A phenylalanine lies on a strand of a glyoxalase from Parachlamydiaceae, part of a hydrophobic surface bordered by charged loops. That surface was the target for a 63-residue minibinder with two helices. All structures and binding outcomes described here were predicted by computation, and none was measured.

Target sequence: MRTYHHLGIPTKEAKEGETYHANLKFSSTPFGANEFRIQWHRFDDDCEFNEIVKTIPHVAFKVDDLEAEIQDKIVVFGPYSPIKGFRAAMIITDDGFPIEFIETDLTDEKLIALEGKEALNINNINIK

Starting binder: SKEEELAELKAELMRHLKRFERLIKRFNESGGADEDEMMREIAKEARKIAKVIRKIEKVQAEL

Binder helix 1 lay against target Y4, L7 and F36, while helix 2 ran from target R2 past that phenylalanine, F97, to E13. Each variant was built on the baseline, the best design so far, and its swaps were kept only if it improved on that baseline.

The first variant made two helix 2 swaps, D36E and I42L. D36 had formed a salt bridge with target R2, and I42 had touched target V59 and F61. Predicted binding was essentially unchanged. Both replacements kept those partners, and E36 also reached target K73, so the conserved chemistry probably sufficed.

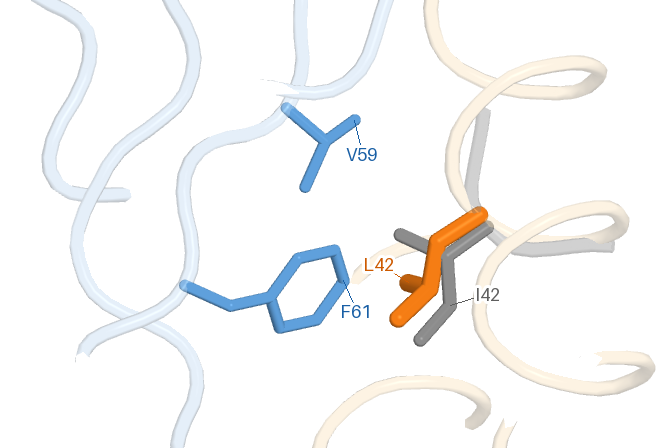
I42L beside target V59 and F61, with the old side chain gray, the new one orange and target residues blue. Throughout, dashed lines are the polar contacts of just the one model drawn; the description keeps to bonds found in a majority of the models.

A50V and I53W enlarged helix 2 residues that had met target P57, and target I9 and W40, respectively. The calculation showed no preference. V50 added target I9, while W53 exchanged I9 for I38, suggesting room for bulk but little reward for it.

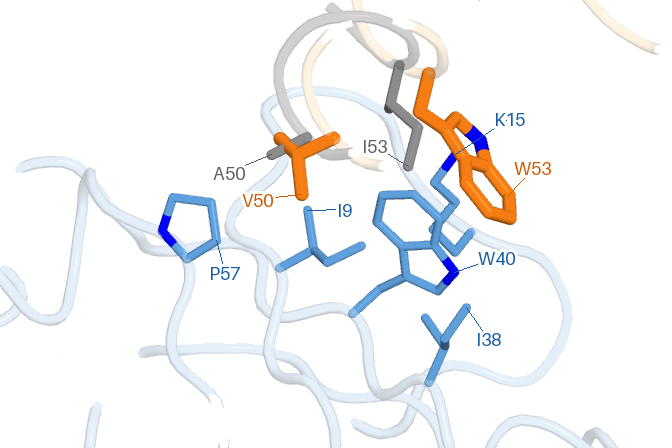
I53W and A50V among target I9, I38, W40 and P57.

Next came A46L and R47T, midway along helix 2. A46 had rested on target L7, while R47 had contacted target P57 and F97 and hydrogen-bonded to the G96 backbone. The pair was strongly disfavored by the calculation, and the binder could not be placed reliably. Crowding by leucine or loss of arginine's reach could have been responsible.

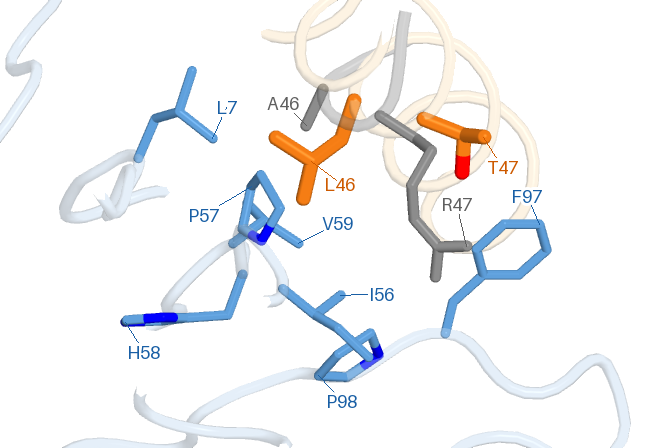
A46L and R47T near target L7, P57 and F97.

L17F changed a helix 1 contact with target F36, and M39A shortened a helix 2 side chain nestled among target R2, F61, I99 and F101. The predicted effect was strongly negative. No dependable pose emerged. Removing methionine may have left a cavity, although L17F could also have contributed.

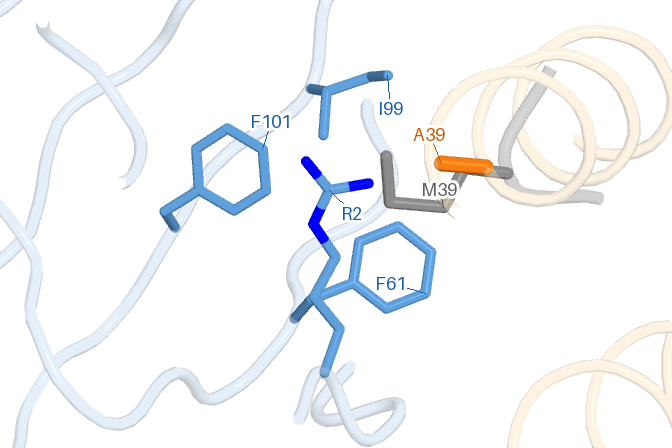
M39A with target R2, F61, I99 and F101.

Near the end of helix 2, Q60R replaced a glutamine that only grazed target E13. This swap was expected to enhance affinity, and it entered the baseline. R60 formed a salt bridge with E13, which apparently outweighed its proximity to the positive target K15.

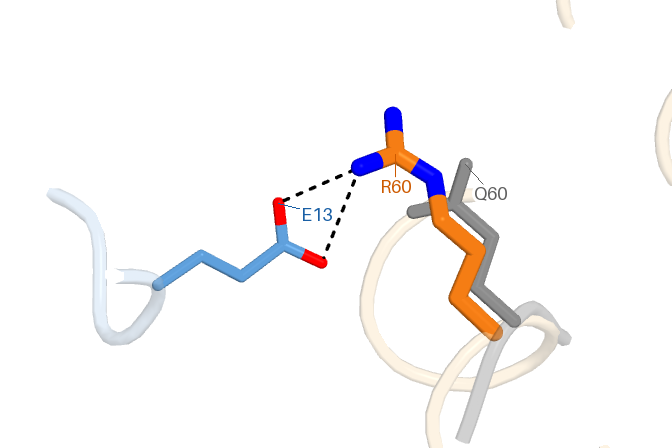
Q60R beside target E13.

M39L, K44E and K51V came together on helix 2. M39 had touched target R2, F61 and F101, K44 had leaned on target F97, and K51 had no regular partner. The predicted effect was neutral. L39 retained only F61, and neither E44 nor V51 engaged the target. New contacts from binder M14 and K18 to the target's E35–F36 loop may have compensated.

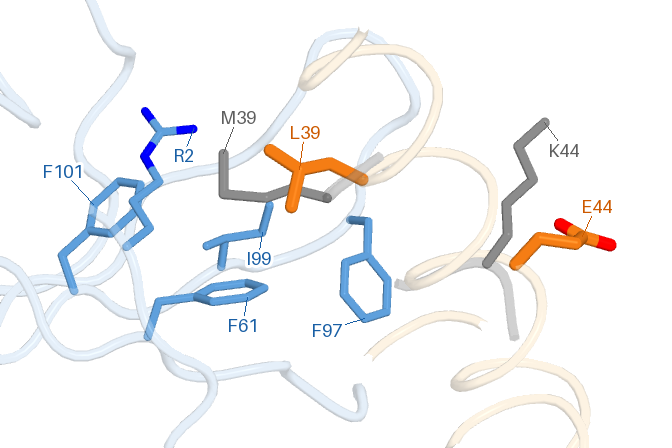
M39L and K44E with target R2, F61, F97 and F101.

M39Y put a ring in place of that same methionine, while A43M lengthened an alanine facing target F97. Predicted binding was much weaker. Y39 kept only target F61, M43 added target V59, and binder D36, I42 and K44 each lost a contact. The combined bulk plausibly disturbed the seating of helix 2, though the preceding variant had tolerated similar losses.

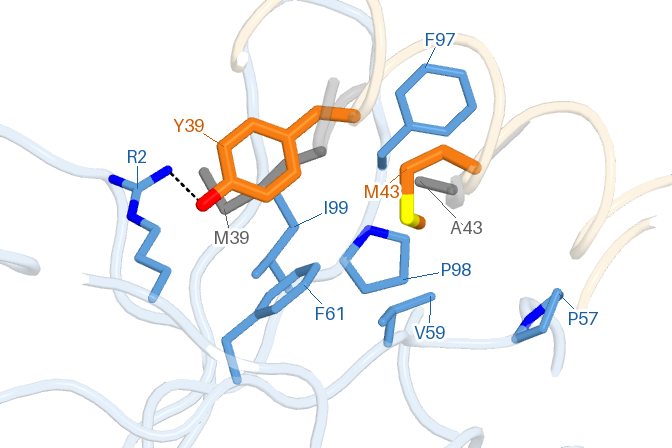
M39Y and A43M among target R2, V59, F61 and F97.

Another variant combined I42V, I53V and E57K. The isoleucines had covered target V59, F61, I9 and W40, and E57 had hydrogen-bonded to target T11 beside E13. The set was predicted to destabilize the complex greatly. Without a trustworthy pose, reduced hydrophobic packing could not be distinguished from charge reversal as the cause.

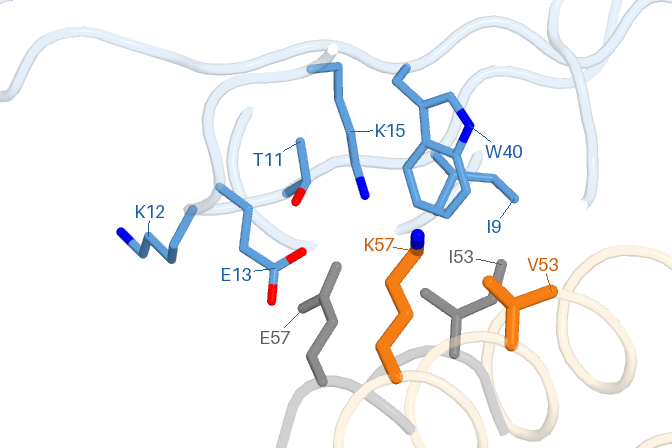
E57K and I53V near target I9, T11, E13 and W40.

On helix 1, K18Y, E21K and L23M were tried together. Only E21 had made steady contact, touching target F36 close to the like-charged target E35. The calculation favored this variant, and all three swaps joined the baseline. K21 formed a salt bridge with target E35, while Y18 hydrogen-bonded to that glutamate and lay against F36. M23 had no partner. Turning repulsion into attraction probably helped, but no swap was tested alone.

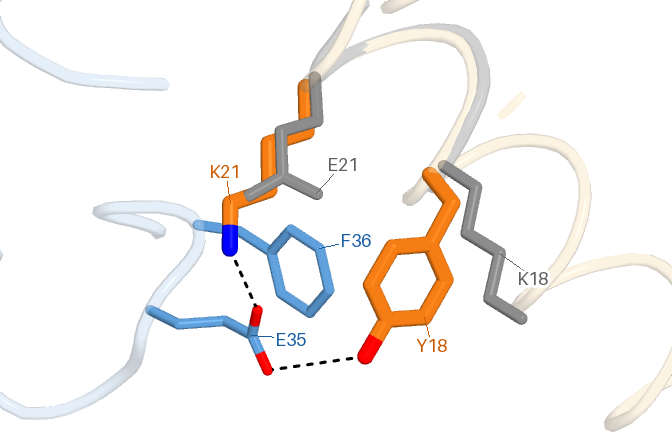
E21K and K18Y beside target E35 and F36.

Y18K then took that tyrosine away from target E35 and F36, while I53A trimmed the side chain on target I9 and W40. Expected affinity stayed about level. K18 made no lasting contact and A53 kept only W40, suggesting that neither larger side chain was essential.

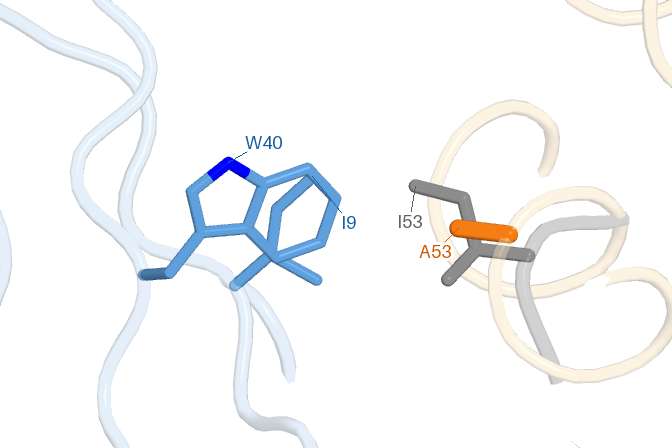
I53A with target I9 and W40.

I24A, R54K and E57D spanned both helices. I24 had touched target Y4, R54 had brushed target T55, and E57 had engaged target T11 and E13. The calculation rated the variant on a par with the baseline. A24 and K54 kept their neighbors, but D57 lost T11. Binder N28 gained contact with target T3 and a hydrogen bond to the Y4 backbone, perhaps offsetting that loss.

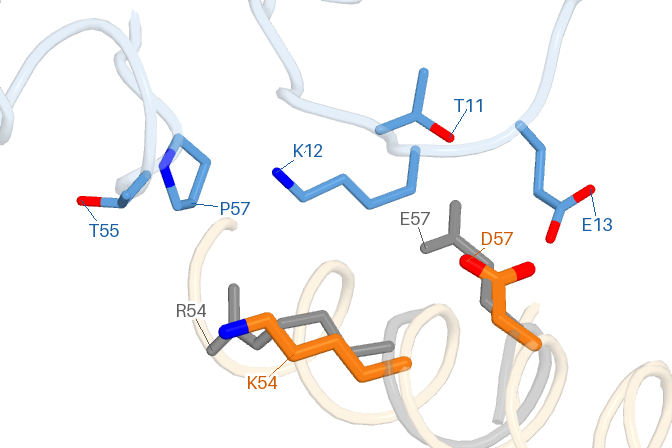
E57D and R54K near target T11, E13 and T55.

R47Y alone replaced the arginine lying across target P57 and F97 and bonded to the G96 backbone. Predicted binding hardly moved. Tyrosine lost the hydrogen bond but kept the packing and added target I56, apparently an even trade.

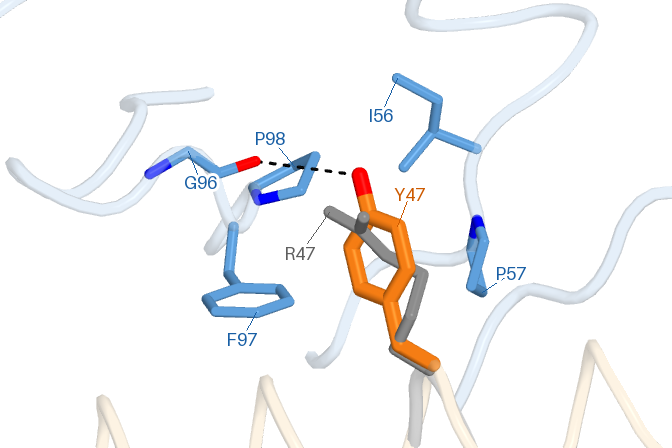
R47Y among target I56, P57, G96 and F97.

Y18S removed the ring from target E35 and F36, and I49Q altered a helix 2 residue in glancing contact with target L7 and I9. Together they were expected to reduce affinity sharply. S18 had no steady partner, and Q49 only skimmed L7. Since losing Y18 had been tolerated earlier, suspicion fell on glutamine, possibly too polar for its surroundings.

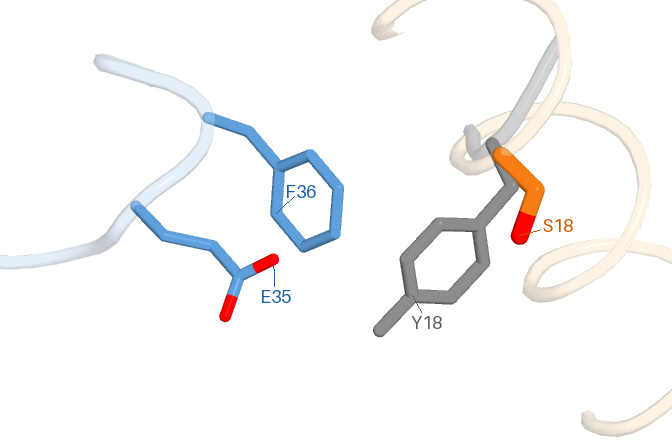
Y18S beside target E35 and F36.

I53M and E57L revisited the isoleucine on target I9 and W40 and the glutamate bonded to target T11. The predicted effect was negative. M53 kept both partners, whereas L57 lost T11 and binder Y18 lost its hydrogen bond. The missing polar contacts seemed the likelier cause.

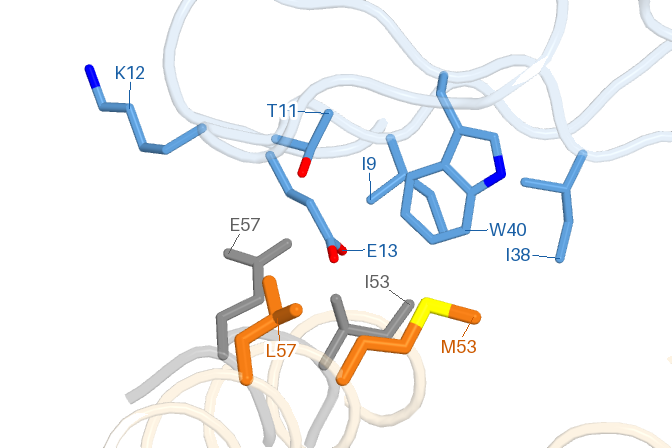
I53M and E57L with target I9, T11, E13 and W40.

I24T and I53T exchanged two isoleucines for threonines, one facing target Y4 and the other target I9 and W40. Predicted binding was stronger, and both swaps were carried forward. T24 kept Y4 and T53 kept W40, while binder N28 and E35 hydrogen-bonded to the target backbone at Y4 and R2, respectively. A smaller residue 24 may have let helix 1 settle closer, but the I24A variant had gained the same N28 bond without benefit, so the contacts offered only a partial explanation.

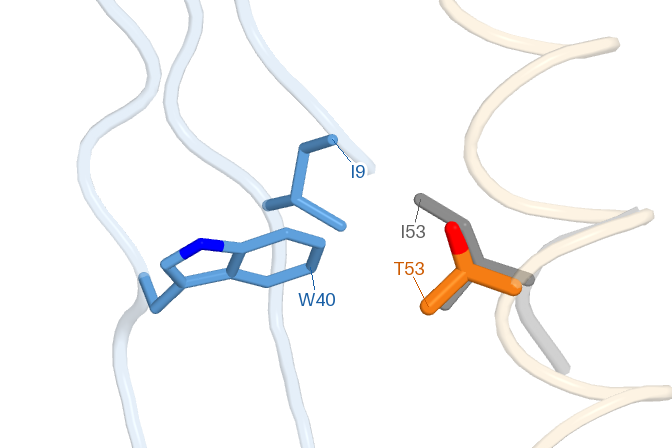
I53T beside target I9 and W40.

A43L enlarged the alanine resting on target F97. Modelled stability remained about the same. L43 additionally reached target V59 and I99, but binder M39, I42 and R47 each lost a contact, so the gains and losses probably cancelled.

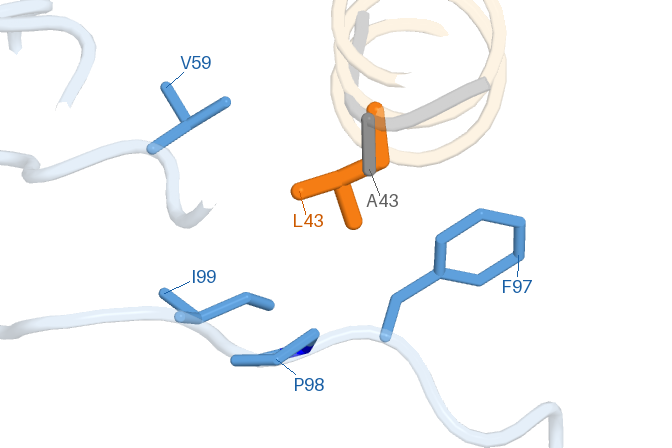
A43L among target V59, F97 and I99.

At the start of helix 1, K2L replaced a lysine with no target partner. The calculation was indifferent. Leucine also made no contact, and the position was presumably too remote to matter.

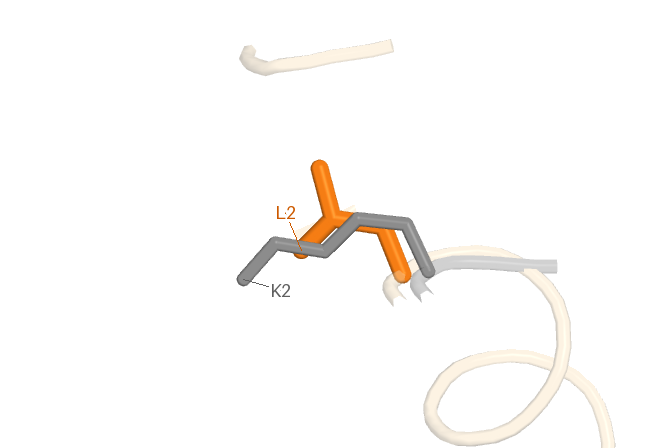
K2L, with no target residue close enough to draw.

E35S, I49R and R54M all fell on helix 2. Binder E35 had held target R2 through a salt bridge and a backbone hydrogen bond, I49 had touched target L7, and R54 had no steady partner. This variant was heavily disfavored by the calculation. S35 scarcely reached R2, although binder G31 and G32 gained hydrogen bonds to it. R49 stayed against L7, and M54 remained free. The lost salt bridge or a charge beside leucine could explain the result.

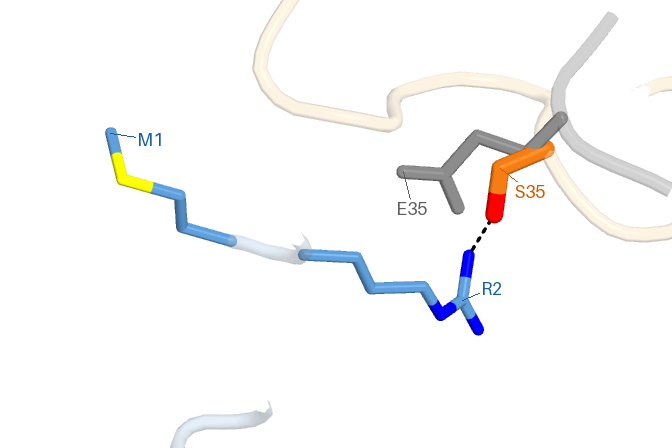
E35S near target M1 and R2.

R26D changed a helix 1 residue without target contacts, and R47Y again replaced the arginine on target I56, P57, G96 and F97. No appreciable change in affinity was predicted. D26 stayed out of the interface, and Y47 preserved the packing without the G96 bond, again suggesting that a ring could stand in for arginine.

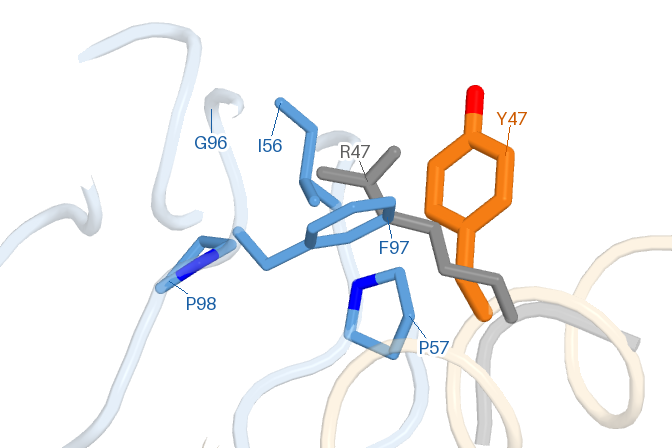
R47Y against target I56, P57, G96 and F97.

The best design overall carried Q60R, K18Y, E21K, L23M, I24T and I53T, and its predicted binding was far stronger than that of the start.

Final binder: SKEEELAELKAELMRHLYRFKRMTKRFNESGGADEDEMMREIAKEARKIAKVTRKIEKVRAEL

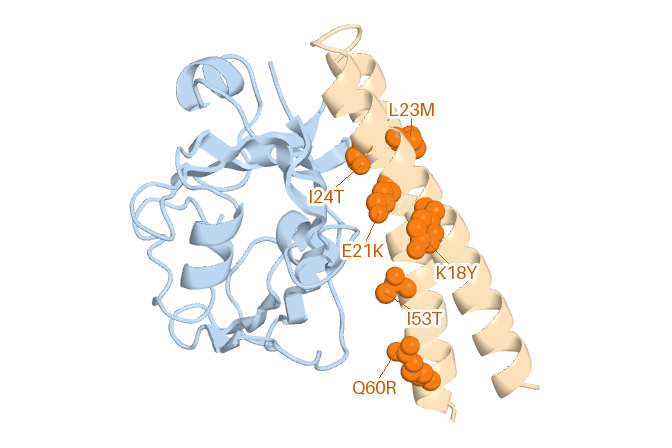
The final complex, with the target pale blue, the binder pale orange and side chains that differ from the start as orange spheres.

The predictions favored a binder with a hydrophobic center: F20 and F27 against target Y4, L7 and F61, and M39 and I42 over target V59, F61, I99 and F101. Methionine or leucine suited binder position 39, alanine or leucine suited 43, and arginine or tyrosine at 47 covered target P57 and F97. Position 53 accepted many sizes, and threonines at 24 and 53 were favored as a pair.

Around that center, the calculation preferred complementary charges: binder E35 and D36 at target R2, binder K21 at target E35, and binder R60 at target E13. An acidic residue at binder position 57 also fared better than the alternatives tried. The swaps to avoid, all seen only in combination with others, were alanine or tyrosine at 39, leucine at 46 with threonine at 47, polar or charged side chains at 49, and loss of the acid at 35 or 57.